The starting design was an antibody Fv modelled against the bacterial Stage V sporulation protein G. Its heavy chain (HC) and light chain (LC) closed around the target's C-terminal helix and tail, with LC loops reaching a neighbouring turn. All structures were computed, and each change in binding described here was a prediction rather than a measurement.

Target sequence: MDVTDAKVYPVKDSKNKIRAYAHIVLNEALRLSGLKVIEGENGLFVGYPSEKGQDGKYHSLFNPITRESRNIIQDVVLENYERAIAAVL

Starting design: VH: EVQLVQSGAEVKKPGESLKISCKGSGYTFIKYSIGWVRQMPGKGLEWMGVILIEDSEIRYSPSFQGQVTISADKSISTAYLQWSSLKASDTAMYYCARNKGGSTVTRSSYSDIVWGKGTTVTVSS VL: QSVLTQPPSASGTPGQRVTISCSGSSSNFGSVNIYWYQQLPGTAPKLFIYRNNKRPSGVPDRFSGSKSGTSASLAISGLRSEDEADYYCAALNHRTYRNVFGTGTKVTVL

A model of the two together, with the target as the first chain:
């Protein structure tokens, strides 16, 4: 699984913990939209789109199901986020 | 090979203007940012600011806002740091550094930060 | 504006473990990413740790980073004479998009 493109859209003056929105392209073939860069207690992480189900709980519309794929997506998205905001030199 | 080539050492008097340069080569210049860092003799590193080349967006440290001008010329892959009126306290080493920029990333493991070798600026009467 | 405070110096003998702290005064220190730079005498800084605990290619695994609460640490295990340098932490303010360097730590190998 290769993330062959990523685009991150920073949110200026955010009133919540969402720092950016993002999309990725897998294997030059599948675009996944609605990813978020979220400020957590232990640093930034990638959130996935979800909706409230009939059980009253939120369920991801899509998400990585392996630790490896989650790390690959998170690394690419967070590196693009840092670039978009001209992070550390 | 990726390189940042900084302009040569400068010896100036207080009140003079100065523009030092940082030329990028071996990579697509507009896809990266260029940041500037000051190091006064015997002191630590101070972040001065950054330019996002493609967007021409400039951000300054509060300590340097209004004290220097950061700019770039895309046509010659060069970023600049400029003073309109130098002070003796501007005596320092000035580094440029690039970091990732642009809209796309393939599968990469981490930062592509590259530093120039620095430009020594001496301002004395 | 956040200030990143480091001890001015640290020392050890070859083979020892040396740690360098980096502490912030901001209430949101836990949410920022910490970077570590090595500066050998007379040279430009070099990135040794990014995003708290990750090493770029070519950085020895005896260098490690960690972060908790209000502080971050760089650890050098198996200290060598070539590790004698100045070390700086750095962070990005995610609200202002501005960077800051720590005060710097001179590591001496005895």
């Amino acid at each position: 699984m290769d993330v062959t493109d990523a685009k991150v859209y920073p949110v200026k003056d955010s009133k919540n913990k969402i720092r950016a929105y993002a999309h990725i392209v897998l294997n030059e073939a599948l675009r996944l939209s609605g990813l978020k860069v979220i400020e957590g207690e232990n640093g930034l992480f990638v959130g996935y789109p979800s909706e409230k189900g009939q059980d009253g709980k939120y369920h991801s519309l899509f998400n990585p199901i392996t630790r490896e794929s989650r790390n690959i997506i998170q690394d690419v998205v967070l590196e693009n986020y840092e670039r978009a905001i001209a992070a550390v030199l | 090979e990726v390189q940042l080539v900084q302009s040569g050492a400068e010896v100036k008097k207080p009140g003079e203007s100065l523009k030092i340069s940082c030329k990028g080569s071996g990579y697509t210049f507009i896809k990266y940012s260029i940041g500037w860092v000051r190091q006064m003799p015997g002191k630590g590193l101070e972040w001065m600011g950054v330019i996002l080349i493609e967007d021409s967006e400039i951000r300054y440290s509060p300590s340097f806002q209004g004290q220097v001008t950061i700019s770039a010329d895309k046509s010659i892959s060069t970023a600049y740091l400029q003073w309109s009126s130098l002070k003796a306290s501007d005596t320092a080493m000035y580094y440029c550094a690039r970091n990732k920029g642009g809209s796309t990333v393939t599968r990469s493991s981490y930062s592509d930060i590259v530093w120039g070798k620095g430009t020594t600026v001496t301002v004395s009467s | 504006q956040s200030v990143l405070t480091q001890p001015p110096s640290a020392s050890g003998t070859p083979g020892q473990r040396v740690t360098i702290s980096c502490s912030g005064s901001s209430s949101n220190f836990g949410s920022v990413n910490i970077y570590w730079y090595q500066q050998l005498p007379g040279t430009a800084p070099k990135l040794f740790i990014y995003r708290n605990n990750k090493r770029p290619s070519g950085v020895p695994d005896r260098f490690s980073g960690s972060k908790s609460g209000t502080s971050a640490s760089l650890a050098i295990s198996g200290l060598r004479s070539e590790d004698e340098a100045d070390y700086y932490c750095a962070a990005l303010n995610h609200r202002t998009y501005r960077n800051v360097f720590g005060t710097g730590t001179k590591v001496t190998v005895l």

Numbering is sequential along each chain, not by an antibody scheme. Binder residues carry HC or LC; all others belong to the target. Initially, HC Trp47, HC Trp115 and LC Tyr37 surrounded the terminal Leu89, LC Arg51 paired with Asp75 and Glu82 on the helix, and CDR-L1 lay against the turn from Glu39 to Leu44. Each variant was compared with the parent, the best design up to that point.

The first variant combined HC T104A and HC Y110W in CDR-H3. The threonine had grazed Asp5, Ala6 and Asn80, and the tyrosine had rested on Glu79. The pair was predicted to be tolerated, with no gain, and the parent stayed. The alanine met Tyr9, while the tryptophan found no steady partner, suggesting that the old Glu79 contact mattered little here.

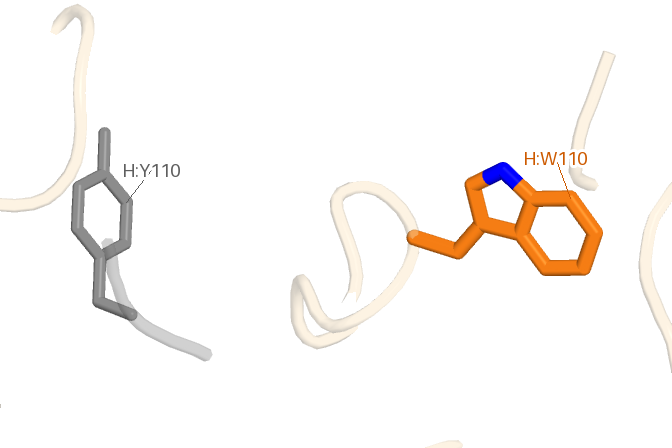
HC Y110W with the old binder overlaid, old side chain gray and new orange; target residues, blue in these close-ups, were too distant to draw. Only one of the repeated predictions is pictured each time, with dashes for its possible hydrogen bonds; some don't hold up in repeat predictions, and the text doesn't count them.

HC S103T and HC R107I altered the same loop, where the serine had brushed Ala6, Lys7 and Asn80 and the arginine had bonded backbone to backbone with Val3. Predicted binding was essentially unchanged, and neither was kept. The threonine made no lasting contact, and the isoleucine packed against Val3, Thr4 and Val76, perhaps trading a hydrogen bond for nonpolar contact of similar worth.

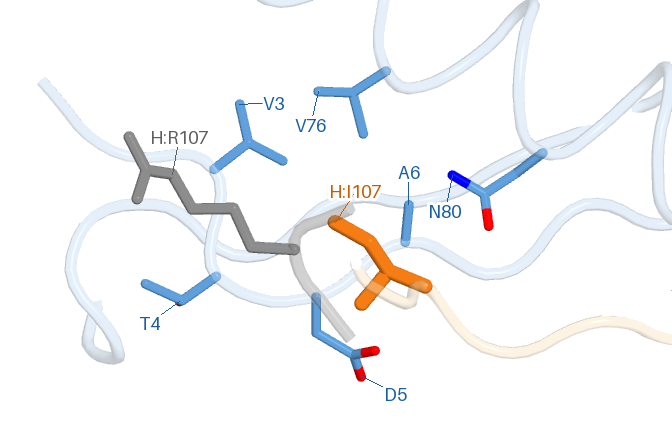
HC R107I, overlaid on the old binder, near target Val3, Thr4 and Val76.

HC S109N and HC Y110H replaced two neighbours of Glu79, the serine only just reaching it and the tyrosine lying against it. These were predicted to be neutral and were set aside. The asparagine had no steady contact, but histidine, another flat ring, took over the tyrosine's packing. A new salt bridge from HC Glu57 to Lys12 brought no net benefit.

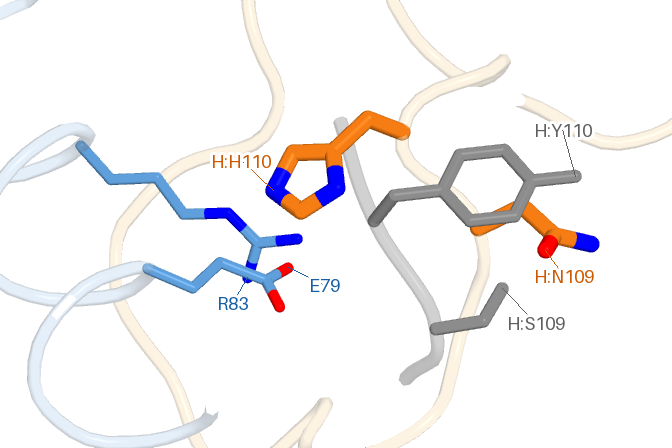
HC Y110H and HC S109N, overlaid on the old binder, with target Glu79 and Arg83.

Also in CDR-H3, HC S108M removed a hydrogen bond to Glu79, and HC S111T changed a residue without a stable partner. The variant was predicted to bind about as well as the parent, which remained. Methionine lay along Glu79 and Arg83, possibly compensating for the bond, while threonine still had no steady contact.

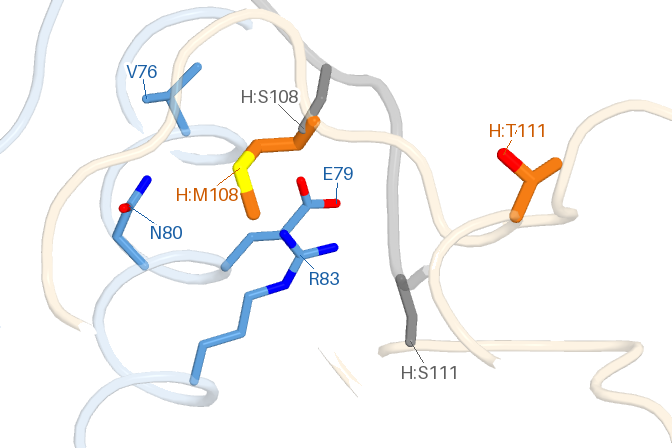
HC S108M and HC S111T, with target Glu79 and Arg83.

HC G101H was paired with LC S31G. The CDR-H3 glycine had scarcely reached Arg83, while the CDR-L1 serine had packed against and hydrogen-bonded to Glu39. Together they were predicted to improve binding greatly, and this became the parent. The histidine packed on Ala86, nearby HC backbone bonded to Arg83 and Asn80, and the new glycine skimmed Glu39, Gly40, Gly43 and Leu44. Removing a side chain may have let CDR-L1 settle against the turn, although neither replacement could be credited alone.

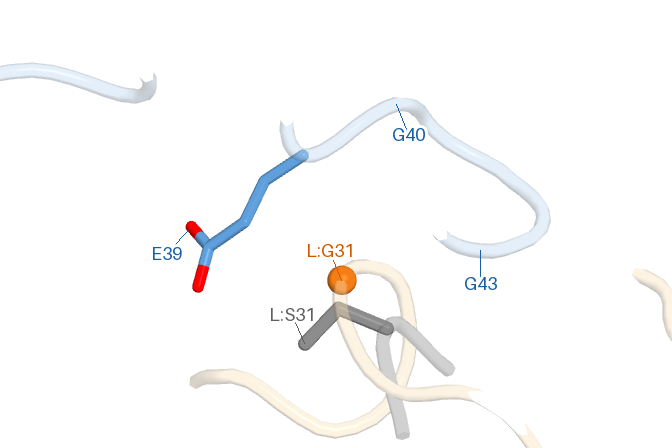
LC S31G beside target Glu39, Gly40 and Gly43.

LC N33M changed a CDR-L1 asparagine that touched Leu44 and hydrogen-bonded to its backbone. This was predicted to be advantageous and was carried forward. Methionine covered Gly43 and Leu44, and LC Tyr97 gained contact with Lys12. A flexible nonpolar side chain plausibly suited this patch, at least in this parent.

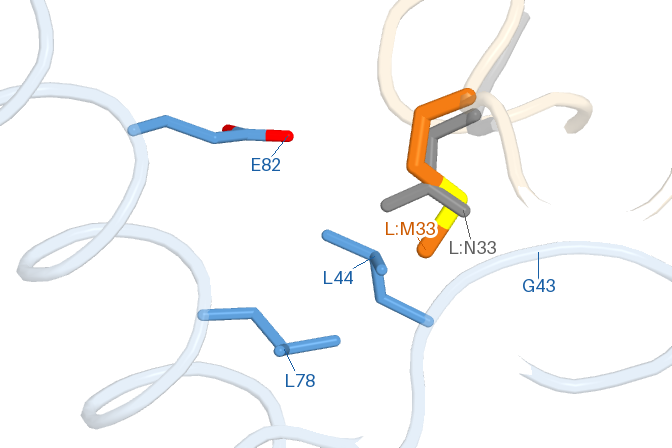
LC N33M with target Gly43, Leu44, Leu78 and Glu82.

Next came LC V32D, at a CDR-L1 valine lightly touching Asn42 and Gly43, and LC N99R, at a CDR-L3 asparagine bonded to the Leu89 backbone. The combination was predicted to impair binding and was dropped. Aspartate only grazed Gly43; arginine bonded to the Ala87 backbone and packed on Leu89, while LC Tyr35 lost Val88. A long charged side chain may have crowded the tail, though the aspartate could also have been responsible.

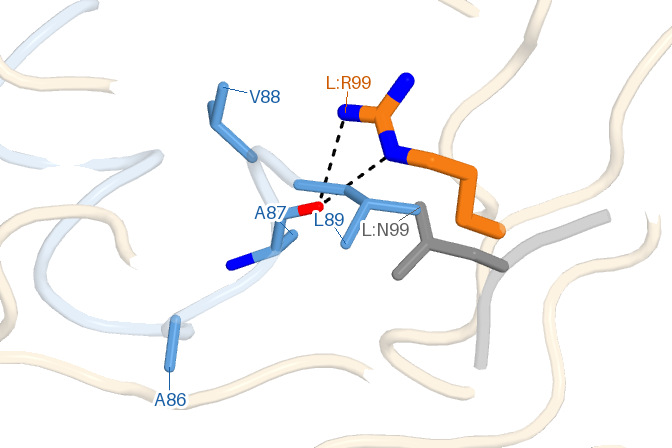
LC N99R beside target Ala86, Ala87, Val88 and Leu89.

HC V105Y enlarged a CDR-H3 residue that sat against Thr4 and Asp5. No appreciable change in binding was predicted, so the valine stayed. Tyrosine extended the packing to Ala6, Val76 and Asn80 and bonded to the Val3 backbone, but LC Tyr35 stopped packing on Glu82. Extra contact at the periphery may have been offset nearer the centre.

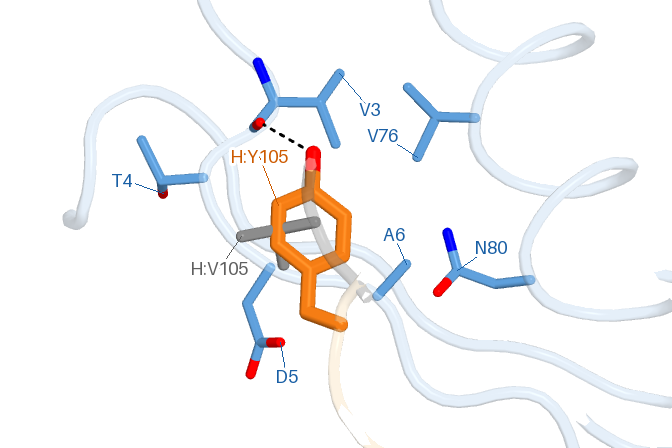
HC V105Y, overlaid on the old binder, with target Val3 to Ala6, Val76 and Asn80.

HC N99I replaced a CDR-H3 asparagine that hydrogen-bonded to Arg83 and the Val88 backbone. It was predicted to be tolerated, without displacing the parent. Isoleucine packed on Val88, so nonpolar contact apparently could stand in for those bonds.

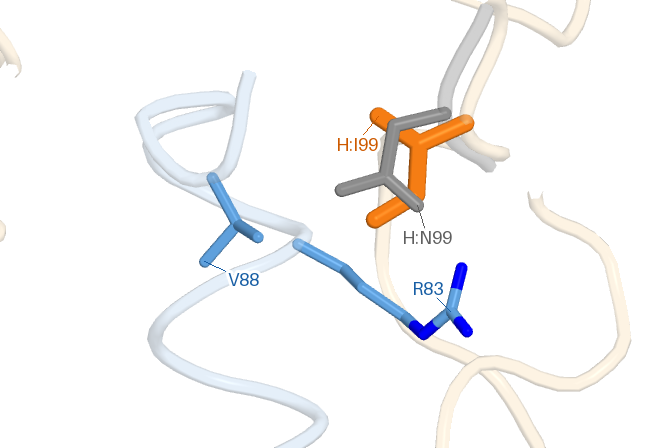
HC N99I with target Arg83 and Val88.

HC R59L and HC T104Q were tried together. The CDR-H2 arginine had bonded to the Ile85 backbone, and the threonine's own backbone to Asn80. The prediction was a severe loss of binding, and both were discarded. Leucine had no steady contact, glutamine lay against Lys7, and LC Tyr35 lost its packing on Glu82. Leucine cannot donate a side-chain hydrogen bond to the helix end, a plausible cause that this pair did not isolate.

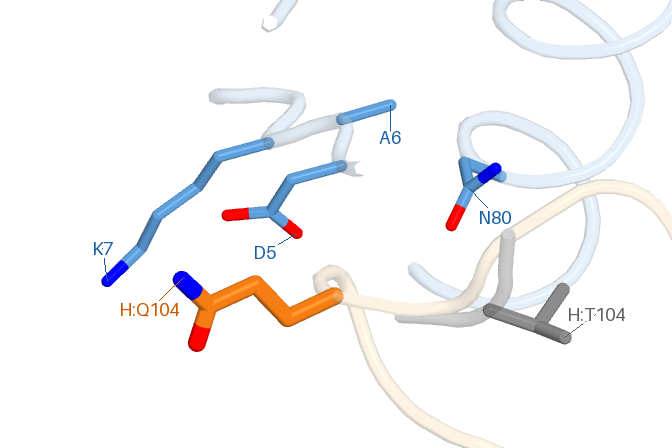
HC T104Q, overlaid on the old binder, with target Lys7 and Asn80.

HC S111Y, at a serine still lacking a steady partner, was combined with LC L92I, at a CDR-L3 leucine against Ile85 and Ala87. This variant was predicted to improve binding and became the parent. Isoleucine kept the same partners. Tyrosine packed on Glu79, Glu82 and Val88 and hydrogen-bonded to Glu82, while HC Ile113 gained Leu89. The tyrosine seemed the likelier contributor, spanning a gap that serine and threonine had not, but it was not tested alone.

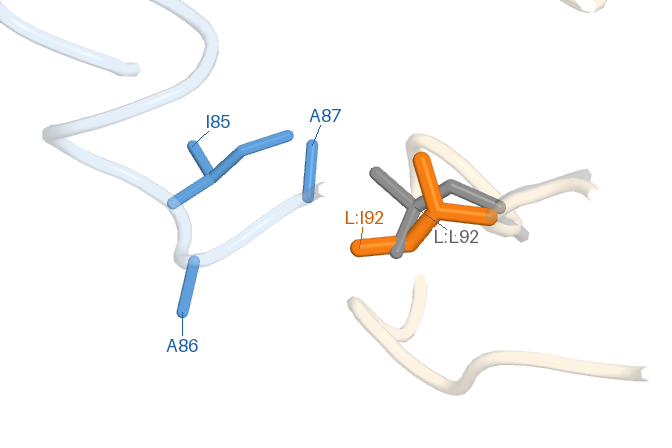
LC L92I beside target Ile85, Ala86 and Ala87.

LC R51S shortened the CDR-L2 arginine that formed salt bridges with Asp75 and Glu82 and packed on Leu78 and Glu82. It was predicted to be highly damaging and was rejected. The pose shifted, serine bonded to Glu79 instead, and HC Tyr110 and HC Tyr111 both lost their packing on that residue. The arginine's reach and positive charge probably held the binder in register on the helix's acidic face.

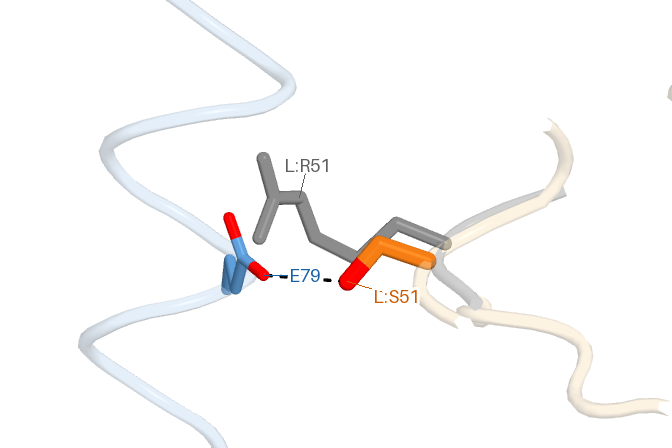
LC R51S, overlaid on the old binder, with target Glu79.

LC I92E and LC Y97R introduced charges into CDR-L3, where isoleucine had touched Ile85 and Ala87, and tyrosine Lys12 and Ile85. Predicted binding fell sharply, and the parent was retained. Glutamate kept only Ala87 and arginine only Ile85, while HC Tyr111 and LC Tyr35 ceased packing on Glu82. Burying charge beside Ile85, or bringing arginine near Lys12, could each have been costly.

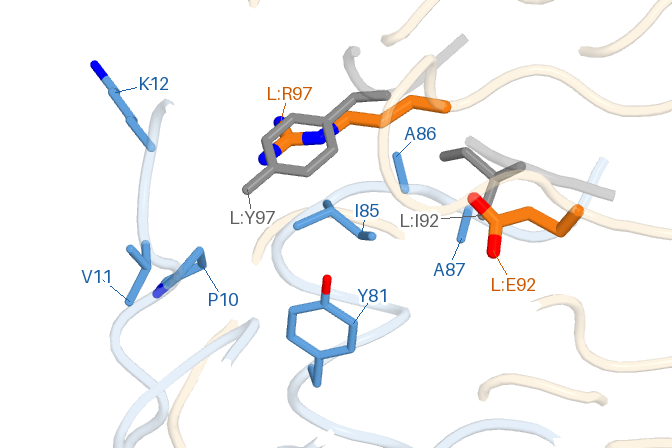
LC Y97R and LC I92E with target Lys12, Ile85 and Ala87.

LC M33N restored the original residue where methionine had covered Gly43 and Leu44. The reversal was predicted to be tolerated, and methionine stayed. Asparagine regained its bond to the Leu44 backbone. Methionine's earlier advantage thus appeared to depend on the surrounding design, for reasons the contacts did not reveal.

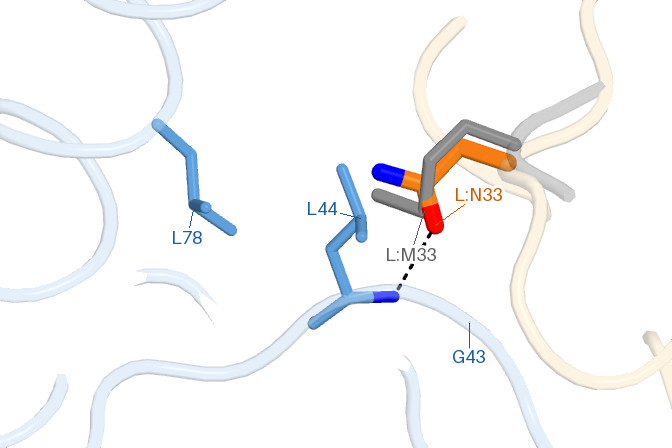
LC M33N with target Gly43, Leu44 and Leu78.

HC G35M and LC G31S each added a side chain. The CDR-H1 glycine had just reached Leu89, and the CDR-L1 glycine had bonded backbone to backbone with Gly40. The pair was predicted to impair binding severely and was not kept. Methionine merely brushed Val88, serine packed on Glu39 without the Gly40 bond, and HC Tyr110 and HC Tyr111 lost Glu79. This fitted a preference for glycine against the turn, but crowding of the tail by methionine was also possible.

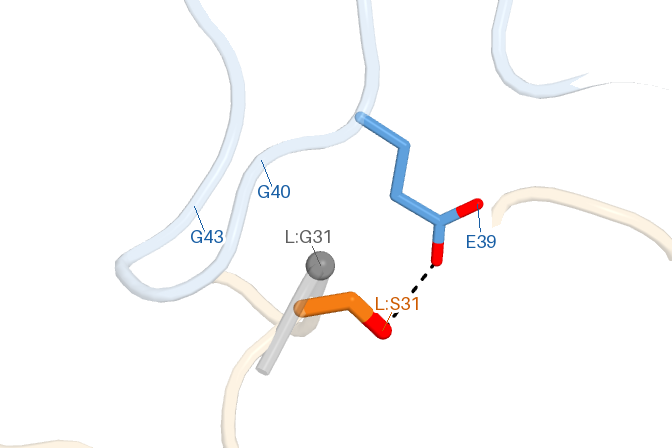
LC G31S beside target Glu39, Gly40 and Gly43.

HC Y110W returned, now with LC N99K. The tyrosine had lain on Glu79 and Arg83, and the asparagine had lightly touched Ala86, Ala87 and Leu89. Strong damage to binding was predicted, leaving the parent in place. Tryptophan packed on Glu82, Arg83 and Val88, while lysine adopted the same contacts as the earlier arginine. Suspicion fell on a second long cation beside the tail, although tryptophan had been tolerated only before HC Tyr111 arrived next door.

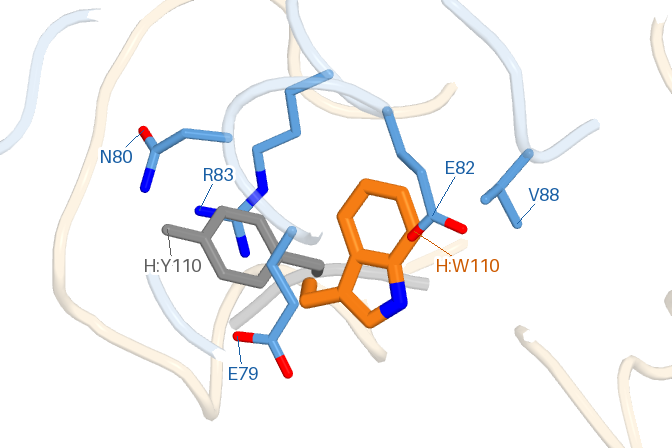
HC Y110W with target Glu79, Glu82, Arg83 and Val88.

HC V50H and HC R59F put rings into CDR-H2, where valine had packed on Leu89 and arginine had bonded to the Ile85 backbone. They were predicted to be very damaging and were discarded. Histidine only grazed Ala86 and Val88, phenylalanine found no stable partner, and HC Tyr111 lost Glu82. Both variants lacking HC Arg59 had fared badly, suggesting that its bond mattered, though each carried another replacement.

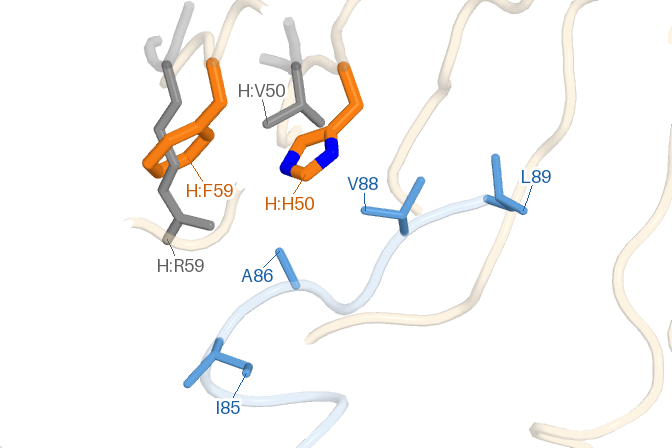
HC V50H and HC R59F with target Ile85, Ala86, Val88 and Leu89.

The best design overall carried HC G101H and S111Y with LC S31G, N33M and L92I. It was predicted to bind far better than the start, with a confidently modelled interface.

Final design: VH: EVQLVQSGAEVKKPGESLKISCKGSGYTFIKYSIGWVRQMPGKGLEWMGVILIEDSEIRYSPSFQGQVTISADKSISTAYLQWSSLKASDTAMYYCARNKHGSTVTRSSYYDIVWGKGTTVTVSS VL: QSVLTQPPSASGTPGQRVTISCSGSSSNFGGVMIYWYQQLPGTAPKLFIYRNNKRPSGVPDRFSGSKSGTSASLAISGLRSEDEADYYCAAINHRTYRNVFGTGTKVTVL

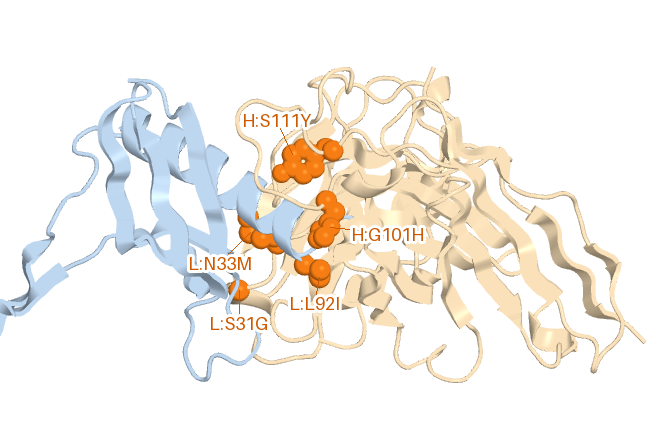
The whole final complex, target pale blue and binder pale orange, with side chains that differ from the start as orange spheres.

The predictions favored a binder that held the helix, tail and turn together. The clearest need was a long, positive side chain, LC Arg51, bridging Asp75 and Glu82. Mostly from paired replacements, they also favored tyrosine at HC 111 across Glu79, Glu82 and Val88, arginine at HC 59 bonding to the Ile85 backbone, and uncharged packing on Ile85 and Ala87 from LC Ile92 and LC Tyr97. Glycine at LC 31 and histidine at HC 101 together brought the largest predicted gain, while LC 33 accepted methionine or asparagine against Leu44. Leu89 sat among nonpolar residues, including HC Val50, HC Ile113 and HC Trp115. Extra contact with the target's N-terminal residues offered little. The changes to avoid were shortening LC Arg51 and, less certainly, replacing HC Arg59 with a nonpolar residue, adding charge at LC 92, 97 or 99, or adding bulk at LC 31, HC 35 or HC 50.